The target is a nuclear transport factor 2 family protein from Salinicola.

Target sequence: MKDWSEDSTLLTVLAERERRLHQPIVRRSPKAICQYLHPDFYEVGRSGQHYTRDDVLKSAYEDQASLDIRIHAEEYYCLRLSAHSALLFYRSANLRSDGSCERWARRCSLWWLTSGGWQLRFHQGAPI

Starting binder sequence: DEEDELLQQFIEMVMLPIDSLQNSPDAHSPSVKIIIKPLQTGLKLLQEKQRERKREKRRRKQQ

The predicted pose of the binder on its target:
């Protein structure tokens, strides 16, 4: 597994950007959302529901309580597809106040390199 | 083998959206088509890695 994720610089860059998107302060910031999410961002959530960047922005403007959920993420793997695109895989969970993890999911993110930097174009989670 | 299990999970994670997007009412829209292609590339690369691992395991067994 480690050998096929040979682009360690890209892995580091994309995993850090993914981790920032997990932070409540970023998830509540329309400016940050537009910096990290491609305008045509599309997501299929754990339940099979579909979300766009506008849906993410709407949640931030509405100051939804779910944005405060703490996310733990680990086991990042990067698969470069081209000079301008890559897949990032990882597993995540909701971190409870007692330190326990729940709602584990396997995650897949498609990142695109645009003139504004790497932006998340597509994301999917699936329950483990 | 833990690596084989993860690789299969990644393959399934990429196959699911490809299938869902291709069967959607929006399948022919440029916005949907543009994300299907890189997902298909990722699937091909992952499947090639899986086949390589199977070949290596068979080779070791024959030794």
């Amino acid at each position: 597994m480690k050998d096929w994720s040979e682009d360690s610089t890209l892995l580091t860059v994309l995993a850090e950007r993914e981790r920032r998107l997990h932070q409540p302060i970023v998830r509540r910031s329309p400016k940050a959302i537009c910096q990290y999410l491609h305008p045509d961002f599309y997501e299929v959530g754990r339940s099979g529901q579909h979300y766009t960047r506008d849906d993410v922005l709407k949640s931030a403007y509405e100051d939804q309580a779910s944005l405060d959920i703490r996310i733990h993420a680990e086991e990042y793997y990067c698969l470069r597809l081209s000079a301008h695109s890559a897949l990032l895989f990882y597993r995540s969970a909701n971190l409870r106040s007692d330190g326990s993890c729940e709602r584990w999911a396997r995650r897949c993110s498609l990142w695109w390199l645009t003139s504004g930097g790497w932006q998340l174009r597509f994301h999917q989670g699936a329950p483990i | 083998d833990e690596e084989d299990e993860l690789l299969q999970q990644f393959i399934e994670m990429v196959m699911l959206p490809i299938d869902s997007l291709q069967n959607s009412p929006d399948a022919h829209s440029p916005s949907v088509k543009i994300i299907i292609k890189p997902l298909q590339t990722g699937l091909k690369l992952l499947q090639e890695k899986q086949r390589e691992r199977k070949r290596e395991k068979r080779r070791r067994k024959q030794q």

All the structures and binding outcomes described here come from computational prediction, and none has been measured.

We begin with I34A in the binder's second helix, and predicted affinity rises. The isoleucine rests against target W112, and the alanine keeps that contact with just a methyl group. Perhaps the smaller side chain lets the helix settle more comfortably beside the bulky indole ring. This design becomes the parent, the best so far and the basis for further edits.

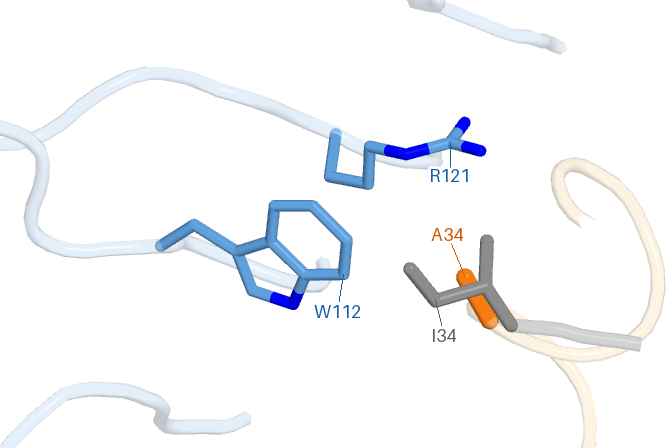
I34A near target W112 and R121, with the old side chain in gray, the new one in orange and target residues in blue. Dashes in these pictures mark polar contacts in a single prediction; the text counts only contacts that most of the models share.

Round two combines L6M, L7A, G42S and L45Y, and ranks far worse than the parent. In the first helix, alanine 7 loses the leucine's contact with target W4, which methionine 6 only grazes. In the second, serine 42 brushes target L79, L81 and L87 as glycine did, and tyrosine 45 still meets L79. Lost packing or crowding beside these leucines could be responsible, but the edits cannot be separated. All are dropped.

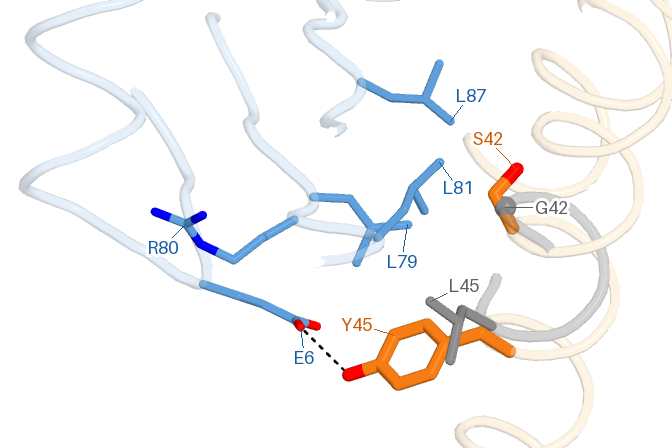
L45Y and G42S, shown with target E6, L79, R80, L81 and L87.

Next comes E3Q, near the start of the first helix, and it is predicted to be tolerated. The glutamate's contact with target M1 disappears, as does a salt bridge between binder K49 and target E6. Since the ranking hardly moves, neither seems essential. The parent stays.

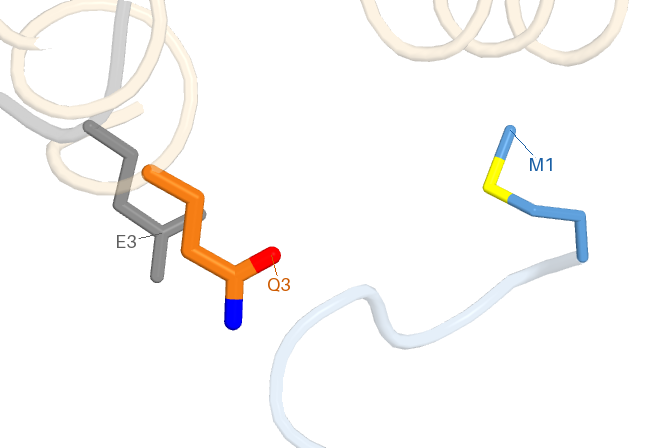
E3Q beside target M1.

With K49W, in the second helix, predicted affinity is essentially unchanged. The lysine touches target W4 and pairs with E6, whereas the tryptophan spreads across target K2, D3 and W4. Elsewhere, binder M13 gains a backbone hydrogen bond with target Q124, and binder L7 leaves W4. These gains and losses may cancel, and we keep the lysine.

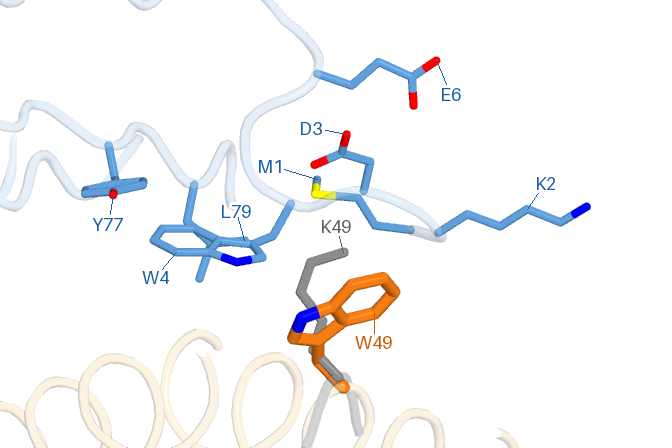
K49W among target residues including K2, D3, W4 and E6.

T41M also ranks level with the parent. Threonine 41, in the second helix, scarcely reaches target L81, while the longer methionine lies against it. A greasy side chain suits a leucine neighbor, yet the added contact brings no predicted benefit, and the edit is not kept.

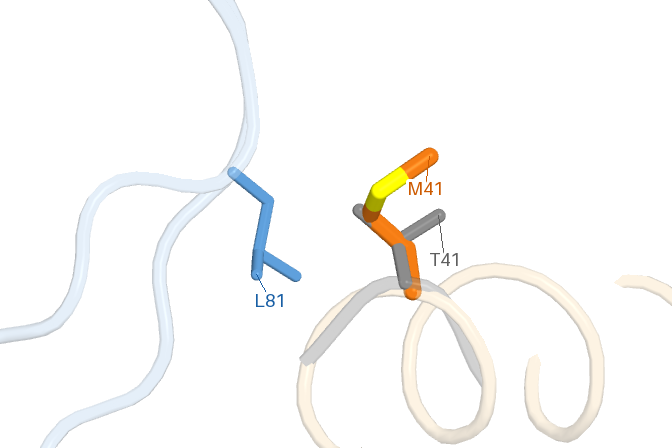
T41M next to target L81.

Round six brings L6F, S31G, A34E and L45V, a set predicted to be tolerated. Phenylalanine 6 finds target E75, and valine 45 stays on target L79. Glycine 31 gives up the serine's side-chain hydrogen bond to target R121 but retains the backbone one. Glutamate 34, still against target W112, forms a salt bridge with R121 but also approaches the like-charged D40, a possible trade-off. Binder V14 loses target F89. The parent is unchanged.

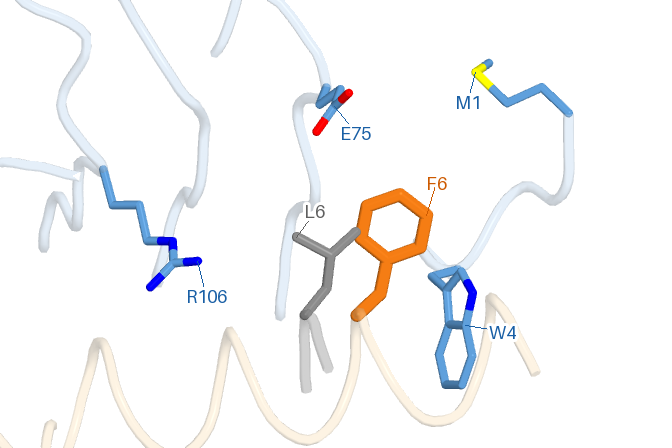
L6F with target M1, W4, E75 and R106.

For V14A, L16I, T41V and K49I together, predicted affinity falls sharply. In the parent, V14 lies against target F89, L16 and T41 skim target Q124 and L81 respectively, and K49 engages target W4 and E6. The variant cannot be placed reliably on the target, so we have no new contacts to interpret. Shrinking V14 might weaken the hydrophobic face, but that is conjecture. We discard the set.

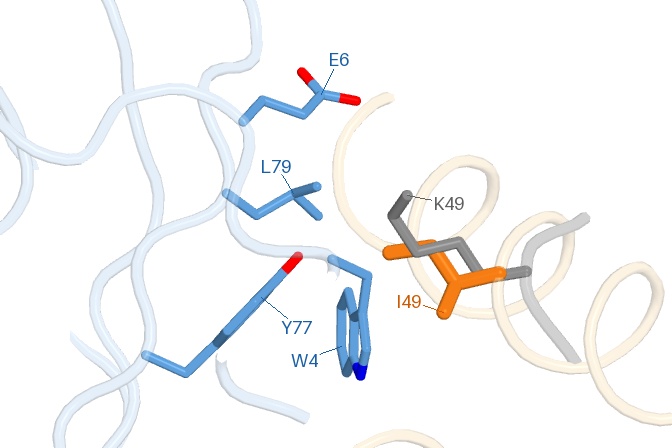
K49I, with the variant laid onto the parent's pose, near target W4, E6, Y77 and L79.

Now F10L, in the first helix, and the design ranks better. The phenylalanine sits among target W4, Y77 and F89, and the leucine keeps W4 and F89 while letting go of Y77. The contacts alone do not explain the gain, though a flexible aliphatic side chain may fit between these rings more easily than another ring does. This is the new parent, carrying I34A and F10L.

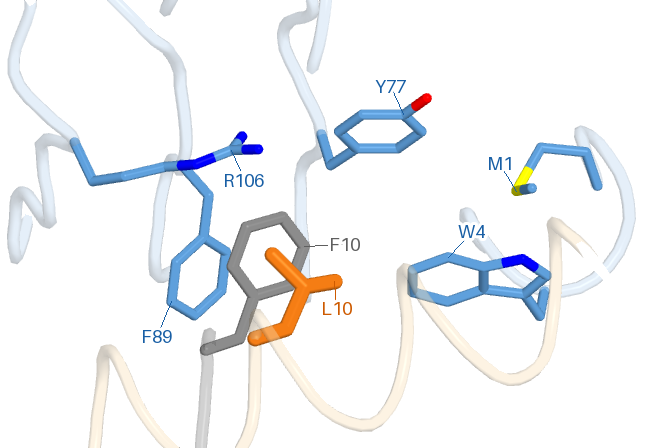
F10L among target M1, W4, Y77, F89 and R106.

L21Y, toward the end of the first helix, is predicted to be damaging. Leucine lies against target Y42 and F122, and tyrosine keeps both while adding V44. So the binder touches more and fares worse, perhaps because a rigid ring with a polar tip suits this hydrophobic spot less well. Leucine stays.

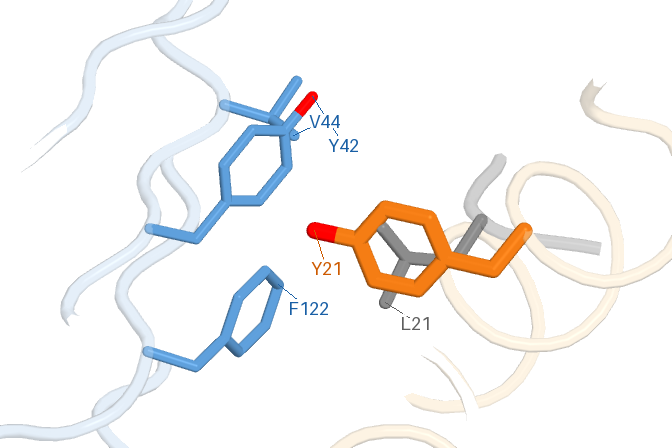
L21Y with target Y42, V44 and F122.

Round ten tries K49T, and predicted affinity holds steady. Threonine preserves the contact with target W4 but cannot form the salt bridge to E6, and binder L6 slips off target M1. As with tryptophan at this position, the charge pair looks dispensable. We continue with the same parent.

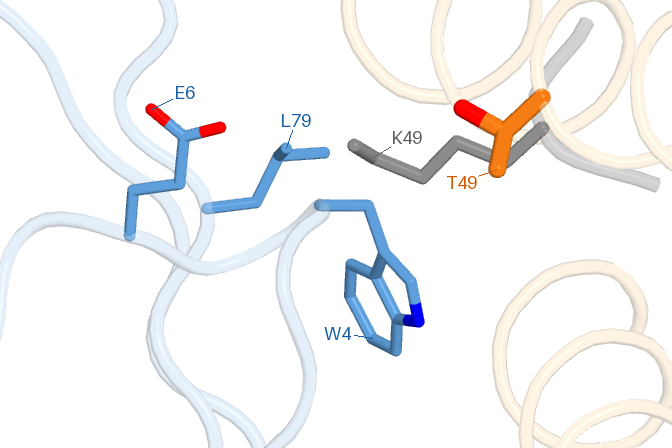
K49T near target W4, E6 and L79.

The combination of P17Q, S24D, S31D and I35Y ranks worse. Glutamine 17 hydrogen-bonds to target Q124 and reaches C108, but abandons the proline's contact with F122. Aspartate 24, in the connecting loop, remains marginal to target H50. Aspartate 31 loses both the backbone and side-chain bonds to target R121, despite its complementary charge. Tyrosine 35 keeps target Y42, R121 and F122 and adds a hydrogen bond to the D40 backbone, while binder L21 loses Y42. The new bonds may not repay these losses, and the set is dropped.

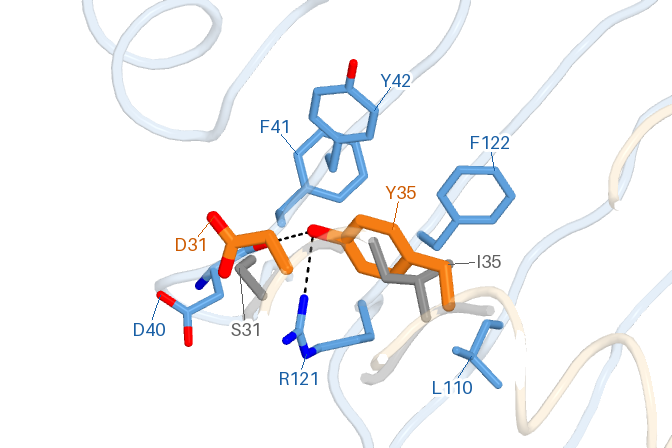
I35Y and S31D, with target residues including D40, Y42, R121 and F122.

Then come P17S, S20T, S31G and P38D, and predicted affinity rises. Serine 17 keeps the contact with target F122 and hydrogen-bonds to Q124. Threonine 20 also bonds to Q124 and sits more firmly against target V44. Glycine 31 retains the backbone bond to target R121. Aspartate 38 keeps the proline's contact with target L110, adds L81, and hydrogen-bonds to S85 and W112. Binder M13 shifts from target F89 toward C108, Q124 and A126.

Replacing two prolines may relax the helices, and the new polar groups find partners, but no single edit can take the credit. All four enter the parent.

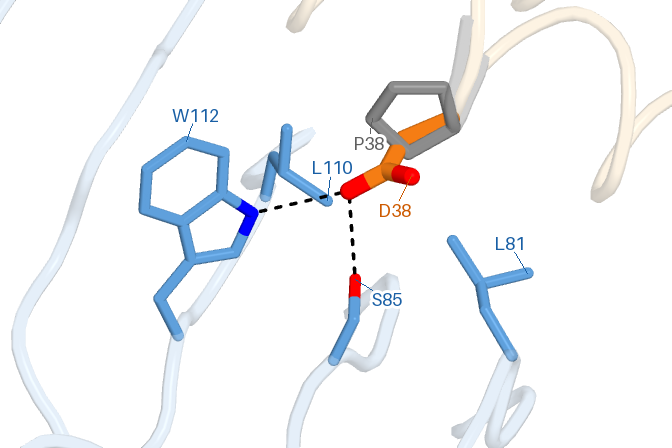
P38D with target L81, S85, L110 and W112.

With M13I, T41E, G42H and L46E, the design ranks far worse. Isoleucine 13 gains target F89 but loses the methionine's reach to G125 and A126, and binder S17 no longer bonds to target Q124. Glutamate 41 trades target L81 for a salt bridge with K2, histidine 42 meets target L79, and glutamate 46 loses the leucine's hold on L79 and F89. Putting charges on a hydrophobic face is a plausible cause, though not an isolated one. None is carried forward.

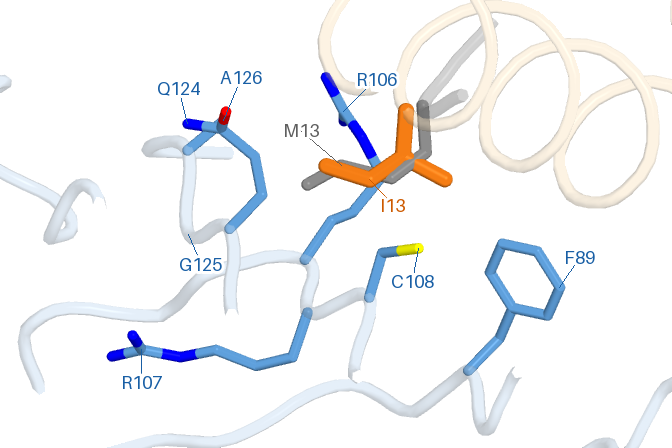
M13I with target residues including F89, R106, C108, Q124, G125 and A126.

L39V, in the second helix, is predicted to be tolerated. Leucine touches target L87, and the shorter valine has no consistent partner. That contact apparently contributes little, but with nothing gained, the parent stands.

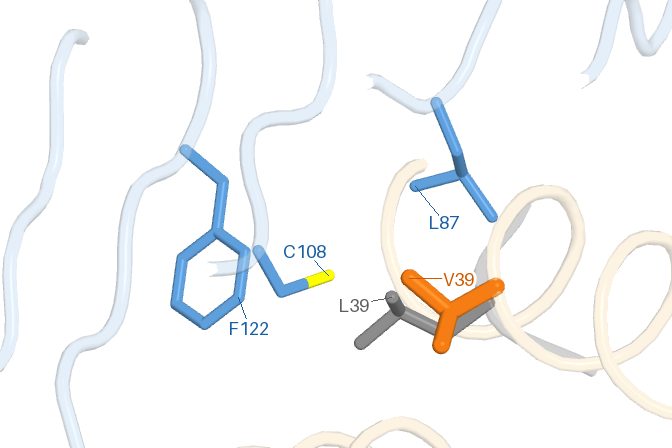
L39V near target L87, C108 and F122.

After V32F, the ranking is much the same. Valine 32, early in the second helix, makes no lasting contact, while phenylalanine reaches target Y42. Far away, binder E3 gains a hydrogen bond to target W4. The aromatic pairing may be too peripheral to matter, and we leave it out.

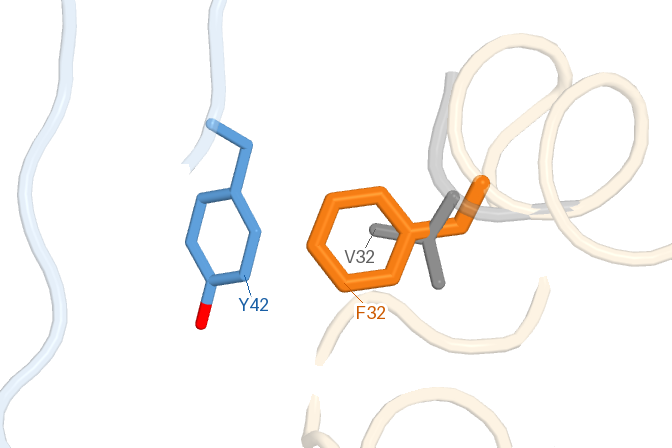
V32F beside target Y42.

Q9I makes no real difference to predicted affinity. In the first helix, the glutamine's hydrogen bond to target R106 gives way to nonpolar contact with the same arginine, and binder T20 loses some contact with target Q124. Arginine has both a charged tip and an aliphatic stem, which may explain why either partner serves. Glutamine remains.

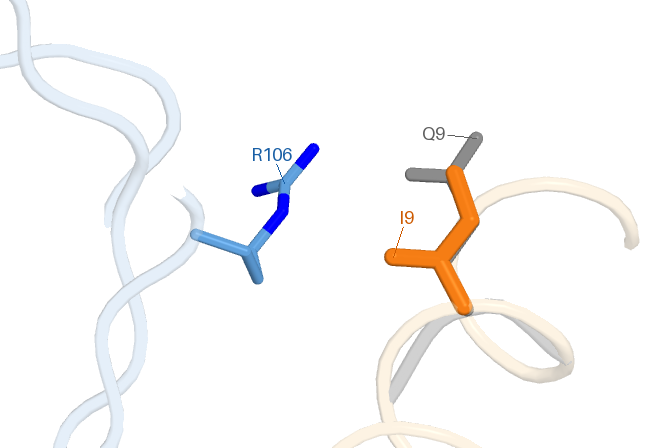
Q9I beside target R106.

Round seventeen tests E3F, which is predicted to be neutral. The glutamate lies against target W4, and phenylalanine touches both W4 and Y77. Taken with the earlier glutamine, this suggests that position 3 is permissive. The edit is not adopted.

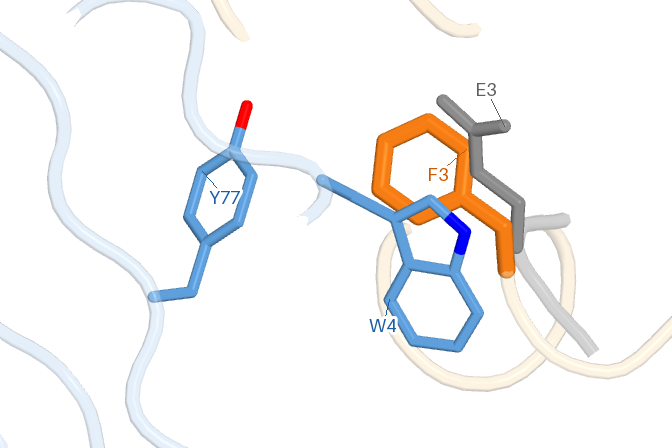
E3F with target W4 and Y77.

With G42V, predicted affinity falls. Glycine 42 only brushes target L79, L81 and L87, whereas valine presses against L81, L87 and L110, and the whole binder shifts. Binder E3 and L6 pick up target Y77, but L6 leaves W4, Q9 loses its bond to R106, and V14 leaves F89. The likely lesson is that glycine lets the helix lie close, and added bulk displaces it. Serine and histidine here also appeared in losing designs, although alongside other edits. Glycine stays.

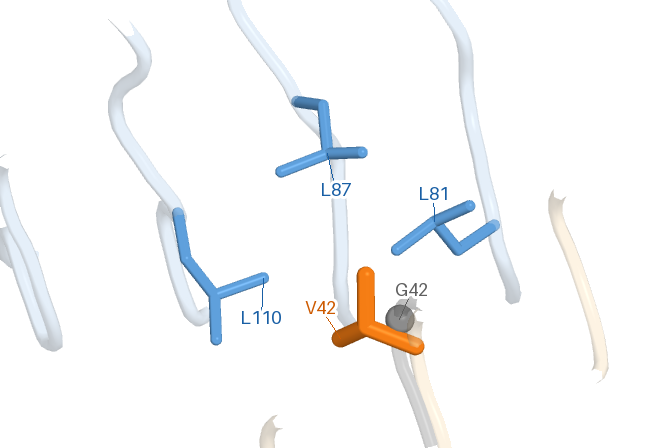
G42V with target L81, L87 and L110, the old binder laid onto the new pose.

Round nineteen joins E2M, S17E, D26Y and L46N, and is predicted to be strongly damaging. Methionine 2 loses the salt bridge to target K2 and the contact with W4. Glutamate 17 touches target C108 and Q124 but gives up F122 and the serine's hydrogen bond. Tyrosine 26, in the loop, reaches target H50. Asparagine 46 bonds to target W4 instead of covering L79 and F89. Binder M13 and T20 also lose contacts. Blame cannot be assigned, though this is another polar replacement of L46 in a much poorer design. The parent is retained.

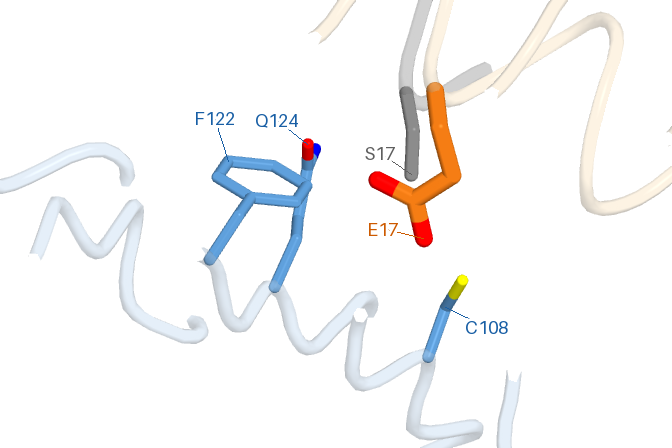
S17E with target C108, F122 and Q124.

The best design overall is therefore the one from round twelve. It carries F10L, P17S, S20T, S31G, I34A and P38D, ranks far better than the start, and has a confidently predicted interface.

Final binder sequence: DEEDELLQQLIEMVMLSIDTLQNSPDAHSPGVKAIIKDLQTGLKLLQEKQRERKREKRRRKQQ

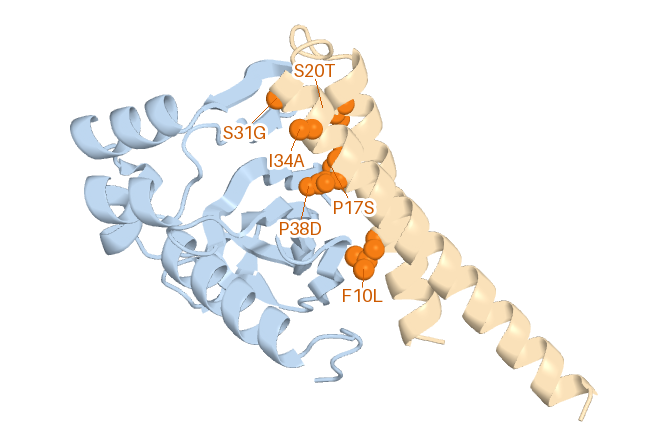
The final complex, with the target in pale blue, the binder in pale orange and side chains that differ from the start as orange spheres.

So what does this target want? The predictions favor two helices laid across its strands, with hydrophobic side chains of modest size. On the first helix, that means leucine rather than phenylalanine at 10, by target Y77 and F89, and leucine rather than tyrosine at 21, by target Y42 and F122. Binder M13 stretches from target R106 to A126, and V14 covers F89. On the second helix, the predictions favor alanine at 34 against target W112 and glycine at 42 facing the target's leucines. Binder I35 meets target L110 and F122, while L45 and L46 cover L79.

Short polar side chains are favored where they find partners, although the evidence comes as a group: binder S17 and T20 at target Q124, and binder D38 at target S85 and W112. Binder position 31 seems to need only its backbone bond to target R121. Positions 3, 9, 32, 39, 41 and 49 accept the single edits tried without predicted gain.

The predictions argue against added bulk at 21 and 42 and, less certainly, against long polar side chains at 17 or polar replacements for L46. Extra contacts alone are a poor guide here, and what appears to matter is whether a side chain fits while leaving both helices seated.